# Side-chain substitutions in a nanobody against Spx

The target was the regulatory protein Spx from Burkholderiales.

Target sequence: MWLRYHASMIHVFGIPNCETVKKARAWLEAHGVAYTFHDFKKQGVPTERLDAWLAALGWEALLNRRGTTWRQLDDATRAGVTDGASARALMLAKPSVIRRPVVDWGDRITAGFDPDDWARHATRR

The site was largely helical and rich in small residues: Ala76, Thr77, Ala79, Gly80, Ala85, Ser86, Ala89 and Ala93, alongside Val81 and Leu90. Asp74 and Asp75 supplied negative charge at one end of this stretch, and Lys94 positive charge at the other.

Starting nanobody, numbered sequentially like the target: QLQLVESGGGLVQAGGSMRLSCAASRNIILYLMGWHRQAPGKQRELVAKIWFKAATYADSVKGRFTISRDNTKNTVYLQMNSLKVEDTAVYYCAATSVATGKKYWGQGTQVTVSS

Structure prediction before any mutation:
Amino acid sequence: MWLRYHASMIHVFGIPNCETVKKARAWLEAHGVAYTFHDFKKQGVPTERLDAWLAALGWEALLNRRGTTWRQLDDATRAGVTDGASARALMLAKPSVIRRPVVDWGDRITAGFDPDDWARHATRR
Amino acid sequence: QLQLVESGGGLVQAGGSMRLSCAASRNIILYLMGWHRQAPGKQRELVAKIWFKAATYADSVKGRFTISRDNTKNTVYLQMNSLKVEDTAVYYCAATSVATGKKYWGQGTQVTVSS
Repeated sequence: MWLRYHASMIHVFGIPNCETVKKARAWLEAHGVAYTFHDFKKQGVPTERLDAWLAALGWEALLNRRGTTWRQLDDATRAGVTDGASARALMLAKPSVIRRPVVDWGDRITAGFDPDDWARHATRR
Repeated sequence: QLQLVESGGGLVQAGGSMRLSCAASRNIILYLMGWHRQAPGKQRELVAKIWFKAATYADSVKGRFTISRDNTKNTVYLQMNSLKVEDTAVYYCAATSVATGKKYWGQGTQVTVSS
């Protein structure tokens, strides 16, 4: 069954060459989900959206500590990330530390690709 | 682009204290800030660096020097206590862009510790 898109557009944010982002976009396309894509490297991090993501998810859930960008930071920079304000500053300076993709479903914001969770979303919509 | 200007250096007796300041020409919140020093005939060495609340110090100055920053004034400080003749050097403020890794240097301020 084909679902008509409502006024709320699904927005996907990340880095297009990231493997997790590639998988997430392929999943959306295979499930017929219309979305926009925002490339952090070309367009930067939209500040008002970042503040909304931090409020919705918390800075710890939004921060990717498993990637190369995090590991290659200066030790003082890494040690200084201890709250929302410091995490926000790092995310603006180094968007690659943001857990990707960030997806705004309209009614919910998620970070990362969880196909089981996303399948439950699509069943409801 | 980013300009750094140090002040507060001069002559001080061993055991004394001195506070260096570094004024930046623009907002420093996205910069890893630090102090380096260069004694005559030696290589420039890291003294201290700071990002937000996290500071790191060279072993030779731990417990005696304190780095701090005031982002509202775009200024970084180095409080130097229990000064030794070995601390005599030109002290340089440094800023490293967290985004790009580009490093900016001040012109330096002389600290001379006399016995």

All structures and effects on binding were computed, and should be read as plausible estimates rather than measurements.

In the nanobody's first binding loop, CDR1, Leu30 lay against target Ala89 and Leu32 against target Asp74. In CDR2, Lys49 paired with both target aspartates, while Trp51, Phe52 and Ala54 covered the helical surface. Val98 and Ala99 of CDR3 met target Ala93. Each variant was made from the running best and ranked against it, and all substitutions were in the nanobody.

## Leu51 and Met99

Leucine in place of Trp51, with methionine in place of Ala99, was predicted to be strongly deleterious. Trp51 had covered target Thr77 and Gly80, and Ala99 had made a backbone hydrogen bond to target Lys94. The variant could not be placed reliably on Spx, and neither substitution could be blamed alone.

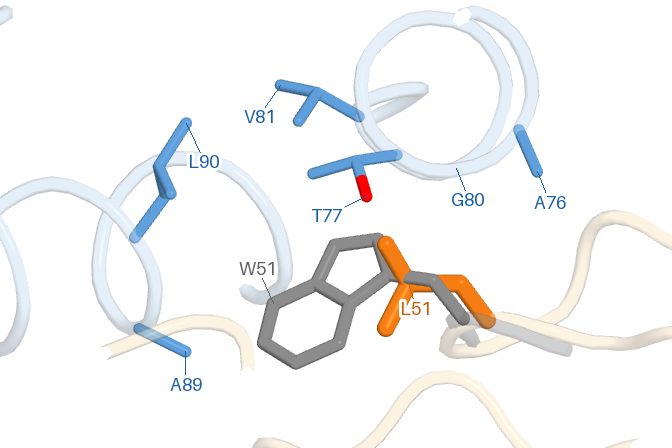
Leucine (orange) in place of Trp51 (gray), near target Thr77 and Gly80 (blue). In every panel, a dashed line is a polar contact in that particular model; the description keeps to bonds found in a majority of the models.

## Lys56

Lysine in place of Thr56 was predicted to be strongly beneficial and was carried forward. In CDR2, threonine had only grazed target Asp75 and Ala76, whereas lysine rested against both. Its length probably closed a gap, and its positive charge may have suited the acidic surroundings, although no salt bridge was seen.

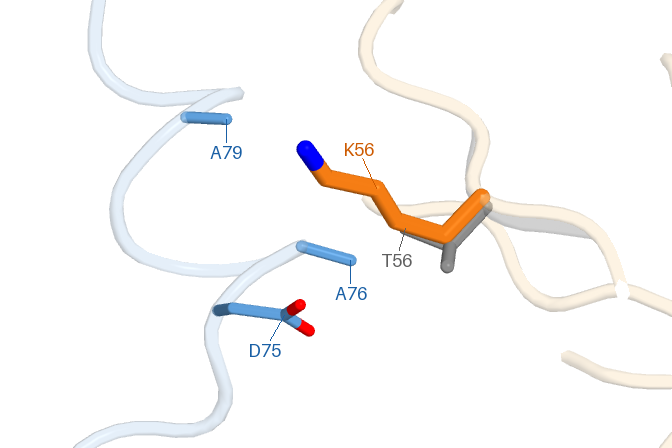
Lysine in place of Thr56, near target Asp75 and Ala76.

## Thr56 and Leu98

A strongly deleterious effect was predicted for threonine in place of Lys56 with leucine in place of Val98. The reversion surrendered the packing on target Asp75 and Ala76, probably the main cost. Position 98 exchanged contact with target Ala93 for Thr77, and took over from nanobody Ala99 the backbone hydrogen bond to target Lys94.

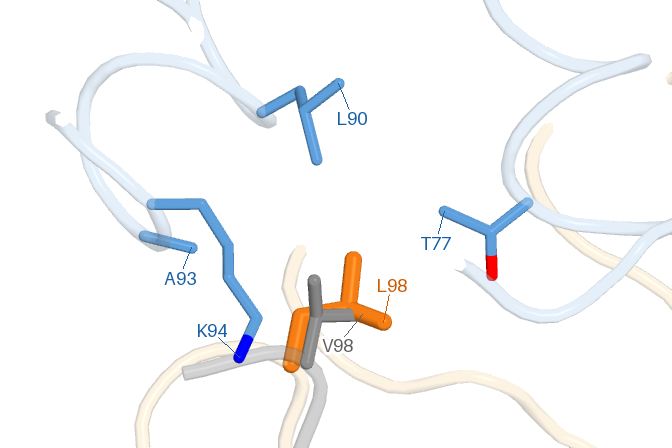
Leucine in place of Val98, near target Thr77, Ala93 and Lys94.

## Thr54

Threonine in place of Ala54 was predicted to be deleterious. It kept the contact with target Ala79 and added Gly80, so more contact did not mean a better design. A branched, polar side chain may have fitted poorly so close to the helix.

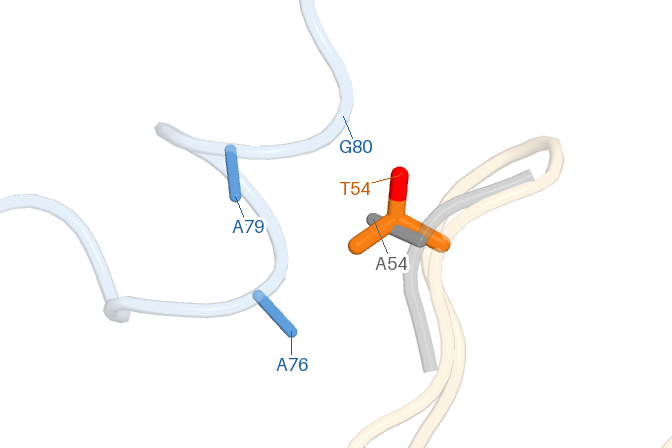
Threonine in place of Ala54, beside target Ala79 and Gly80.

## Met30 and His98

Methionine in place of Leu30 and histidine in place of Val98 were together predicted to be strongly deleterious. The original residues had made nonpolar contacts with target Ala89 and Ala93, respectively. No dependable complex emerged to show what replaced them.

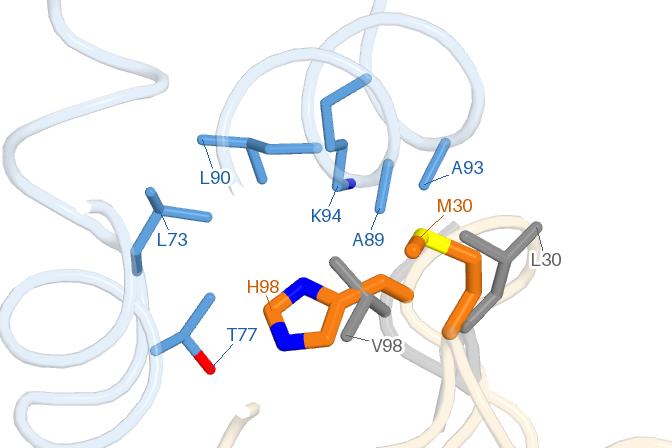
Methionine in place of Leu30 and histidine in place of Val98, overlaid on the earlier pose near target Ala89 and Ala93.

## Ile30 and Val52

The prediction for isoleucine in place of Leu30 with valine in place of Phe52 was strongly deleterious. Leu30 had touched target Ala89, and Phe52 had spanned target Ala85, Ser86 and Ala89. Losing the ring plausibly mattered, but the variant's placement was too uncertain to tell.

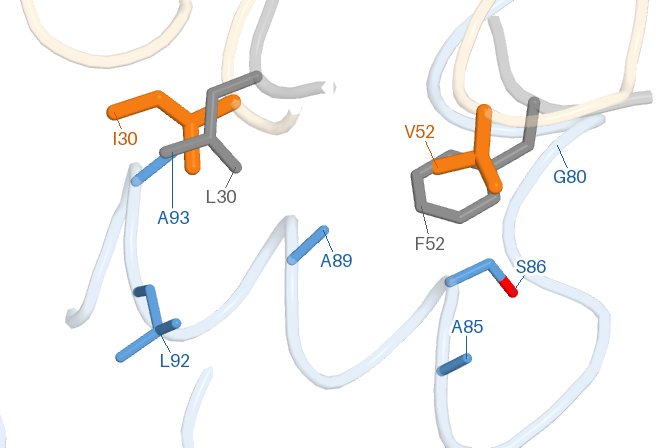
Isoleucine in place of Leu30 and valine in place of Phe52, near target Ser86 and Ala89.

## Ile30 and Tyr32

Isoleucine in place of Leu30, combined with tyrosine in place of Leu32, was predicted to be highly deleterious. The two leucines had seated CDR1 against target Ala89 and Asp74. Altered branching or added bulk may have disturbed that fit, though no credible arrangement was available to inspect.

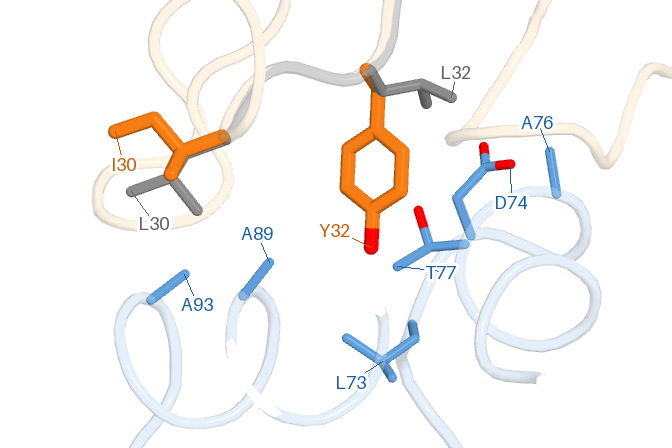
Isoleucine in place of Leu30 and tyrosine in place of Leu32, overlaid on the earlier pose near target Asp74 and Ala89.

## Tyr49

Tyrosine in place of Lys49 was predicted to be strongly deleterious. Lysine had lain against target Asp74 and Ala76 and formed salt bridges with Asp74 and Asp75. Uncharged tyrosine could not supply those bridges, which probably explained why the nanobody no longer settled into a clear position.

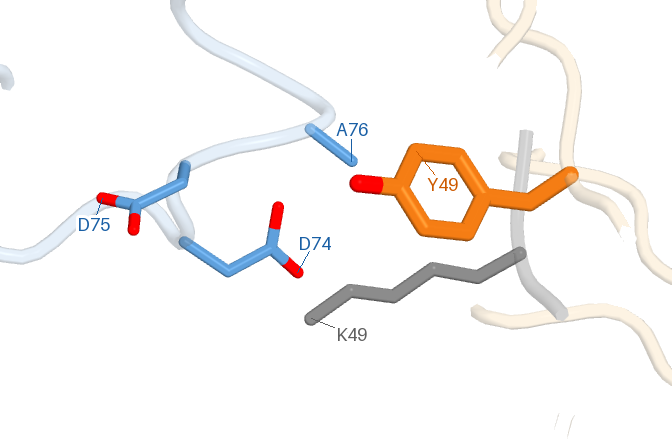
Tyrosine in place of Lys49, near target Asp74 and Asp75.

## Phe51 and Leu98

Phenylalanine in place of Trp51, with leucine in place of Val98, was predicted to be beneficial, and both entered the running best. The smaller ring still covered target Thr77 and Gly80, but lost a contact that tryptophan had by then made with target Ala89. Leu98 again traded target Ala93 for Thr77 and took over the backbone hydrogen bond to Lys94. Neither substitution was isolated, but the result suggested that the earlier Leu98 variant had suffered chiefly from losing Lys56.

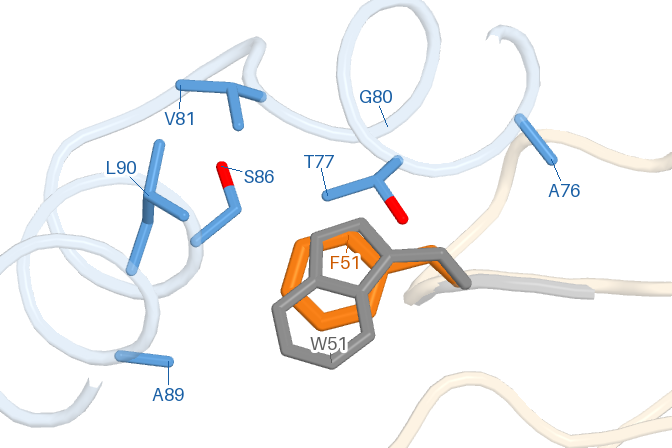
Phenylalanine in place of Trp51, near target Thr77, Gly80 and Ala89.

## Ser32 and Met56

Serine in place of Leu32 with methionine in place of Lys56 gave a strongly deleterious prediction. Serine lost the packing against target Asp74 and only brushed Thr77. Methionine still reached target Asp75 and Ala76 but carried no charge. Either loss could have been responsible.

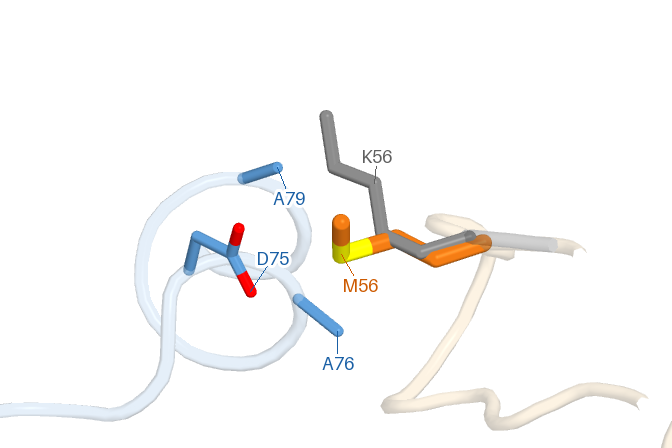
Methionine in place of Lys56, near target Asp75 and Ala76.

## Val52

On its own, valine in place of Phe52 was predicted to be strongly deleterious. Contact with target Ala85 and Ala89 disappeared, leaving only Ser86. A broad ring apparently bridged these small residues across a helical turn in a way that a short side chain could not.

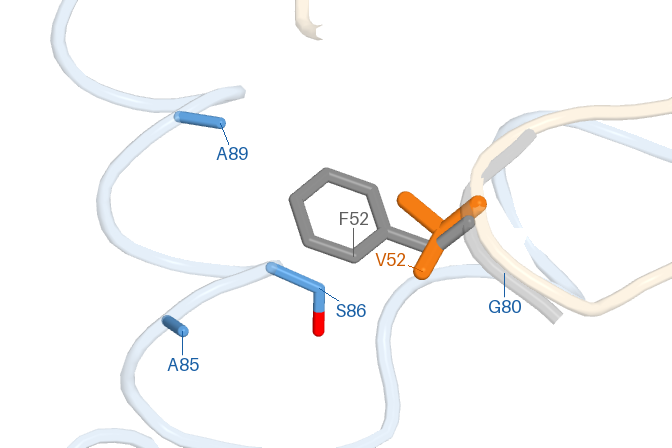
Valine in place of Phe52, near target Ala85, Ser86 and Ala89.

## Gly54 and Asp101

A beneficial effect was predicted for glycine in place of Ala54 with aspartate in place of Gly101, and both were kept. In CDR3, position 101 went from having no stable contact to forming a salt bridge with target Lys94. Position 54, formerly against target Ala79, now only skimmed Ala76, Ala79 and Gly80, while nanobody Phe51 gained contact with target Val81. The benefit could have come from the charge pair, closer seating of CDR2, or both.

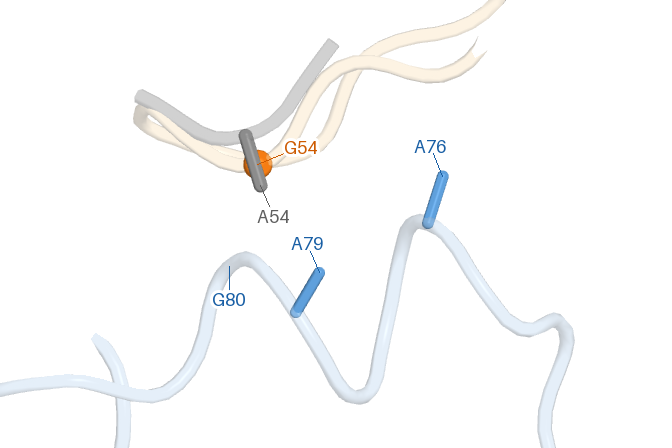
Glycine in place of Ala54, beside target Ala76, Ala79 and Gly80.

## Lys99

Lysine in place of Ala99 was predicted to be roughly neutral and was not retained. Both residues touched target Ala93, and the added length and charge apparently found no new partner.

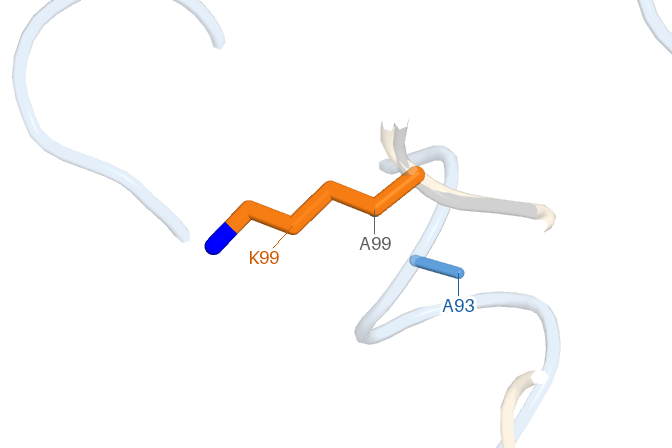
Lysine in place of Ala99, beside target Ala93.

## Leu52 and Asn98

Leucine in place of Phe52, with asparagine in place of Leu98, was predicted to be highly deleterious. Leu52 reached only target Ser86, and Asn98 kept the backbone hydrogen bond to target Lys94 but lost Thr77. Nanobody Phe51 also lost target Gly80 and Val81. Although Leu30 gained target Ala93, the nonpolar packing seemed to have loosened overall.

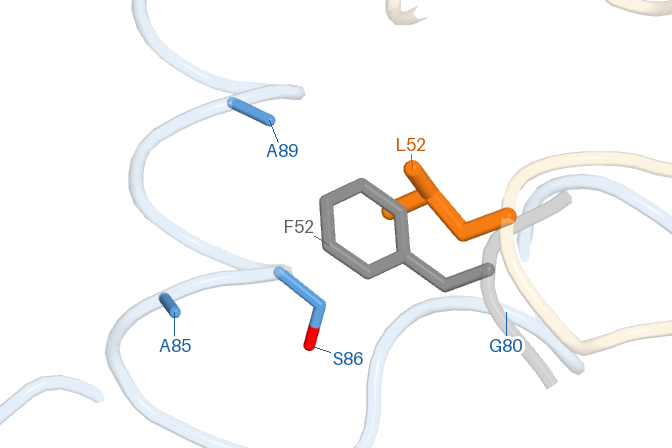
Leucine in place of Phe52, near target Ala85, Ser86 and Ala89.

## Phe32 and Gly50

Together, phenylalanine in place of Leu32 and glycine in place of Ile50 were predicted to be strongly deleterious. Phe32 kept target Asp74 and added Ala76, which position 50 scarcely reached before or after. Nanobody Leu30 and Leu98 gained packing on target Ala93 and Lys94, respectively. These contacts did not explain the decline; glycine may have destabilized CDR2.

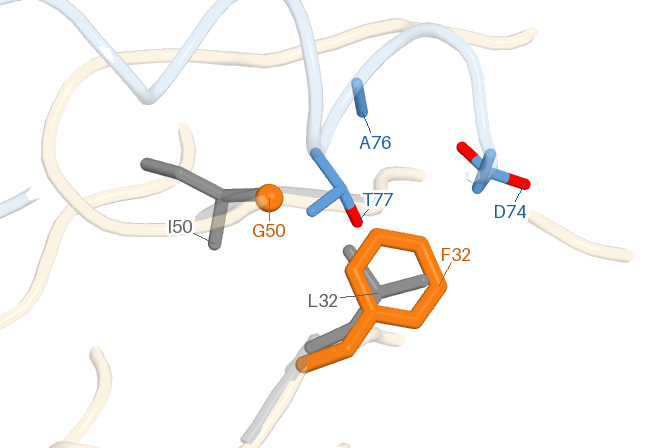
Phenylalanine in place of Leu32 and glycine in place of Ile50, near target Asp74 and Ala76.

## Phe32

Taken alone, phenylalanine in place of Leu32 was predicted to be deleterious. Both residues lay against target Asp74, so the contacts offered no reason. The milder decline suggested that Gly50 had added to the cost of the preceding variant.

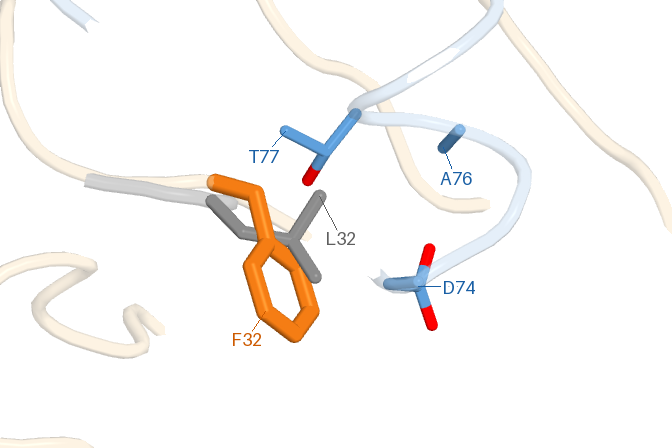
Phenylalanine in place of Leu32, near target Asp74.

## Ser52 and Tyr54

Serine in place of Phe52 with tyrosine in place of Gly54 was predicted to be strongly deleterious. Serine gave up the ring's packing and only grazed target Gly80 and Ser86. Tyrosine rested on target Ala76 and Ala79, but nanobody Phe51 lost target Val81, and Lys56 lost target Ala76. The bulkier residue 54 may have propped CDR2 away from the helix.

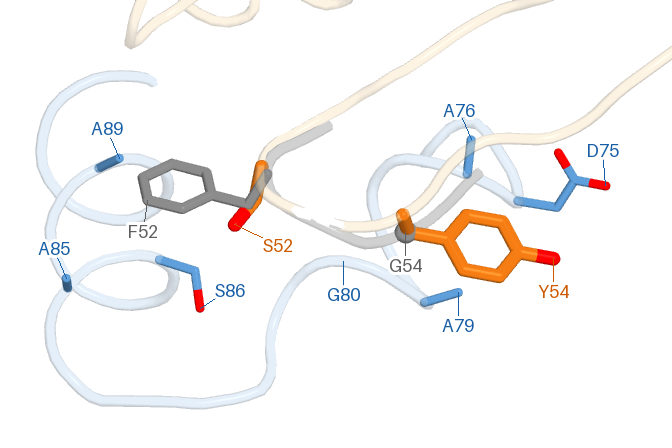
Serine in place of Phe52 and tyrosine in place of Gly54, near target Ala76, Ala79 and Ser86.

## Ile52 and Tyr98

For isoleucine in place of Phe52 with tyrosine in place of Leu98, the predicted effect was strongly deleterious. The pair removed the ring covering target Ala85, Ser86 and Ala89 and enlarged the residue beside target Thr77. Without a trustworthy complex, their contributions remained unresolved.

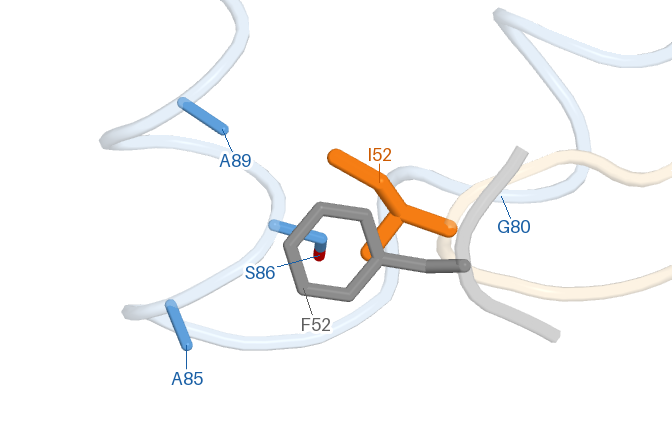
Isoleucine in place of Phe52, overlaid on the earlier pose near target Ala85, Ser86 and Ala89.

## The overall best and the preferences of the site

The best design carried Phe51, Gly54, Lys56, Leu98 and Asp101. Together these substitutions were predicted to be strongly beneficial relative to the start, and the interface was modelled with confidence.

Final sequence: QLQLVESGGGLVQAGGSMRLSCAASRNIILYLMGWHRQAPGKQRELVAKIFFKGAKYADSVKGRFTISRDNTKNTVYLQMNSLKVEDTAVYYCAATSLATDKKYWGQGTQVTVSS

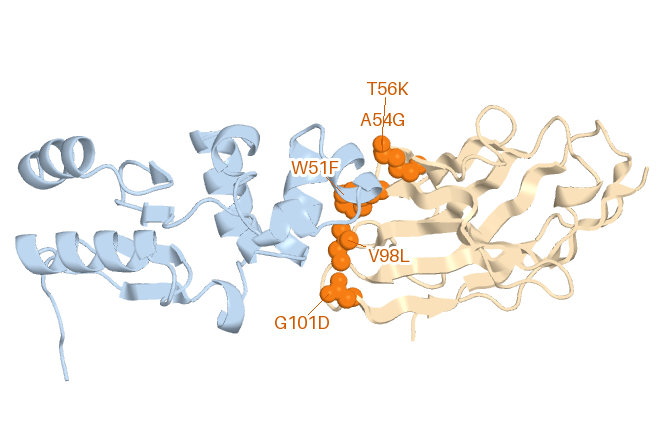
The final complex, with Spx pale blue, the nanobody pale orange and side chains differing from the start as orange spheres.

The predictions favored a binder with aromatic rings over the small helical residues and complementary charges on either side. Phe52 spanned target Ala85, Ser86 and Ala89, and every variant lacking it fared far worse. Position 51 accepted tryptophan or phenylalanine over target Thr77 and Gly80. Lys49 and Lys56 suited the acidic end of the site, while Asp101 paired with target Lys94, although its benefit was seen only together with Gly54.

Around this core, the predictions favored leucine at nanobody position 32 and a very small residue at 54. Leu30, Ile50 and Leu98 were supported only by paired substitutions, and position 99 tolerated lysine. The changes to avoid, on this computed evidence, were removing either aromatic ring, neutralizing Lys49 or Lys56, and adding bulk at position 32 or 54.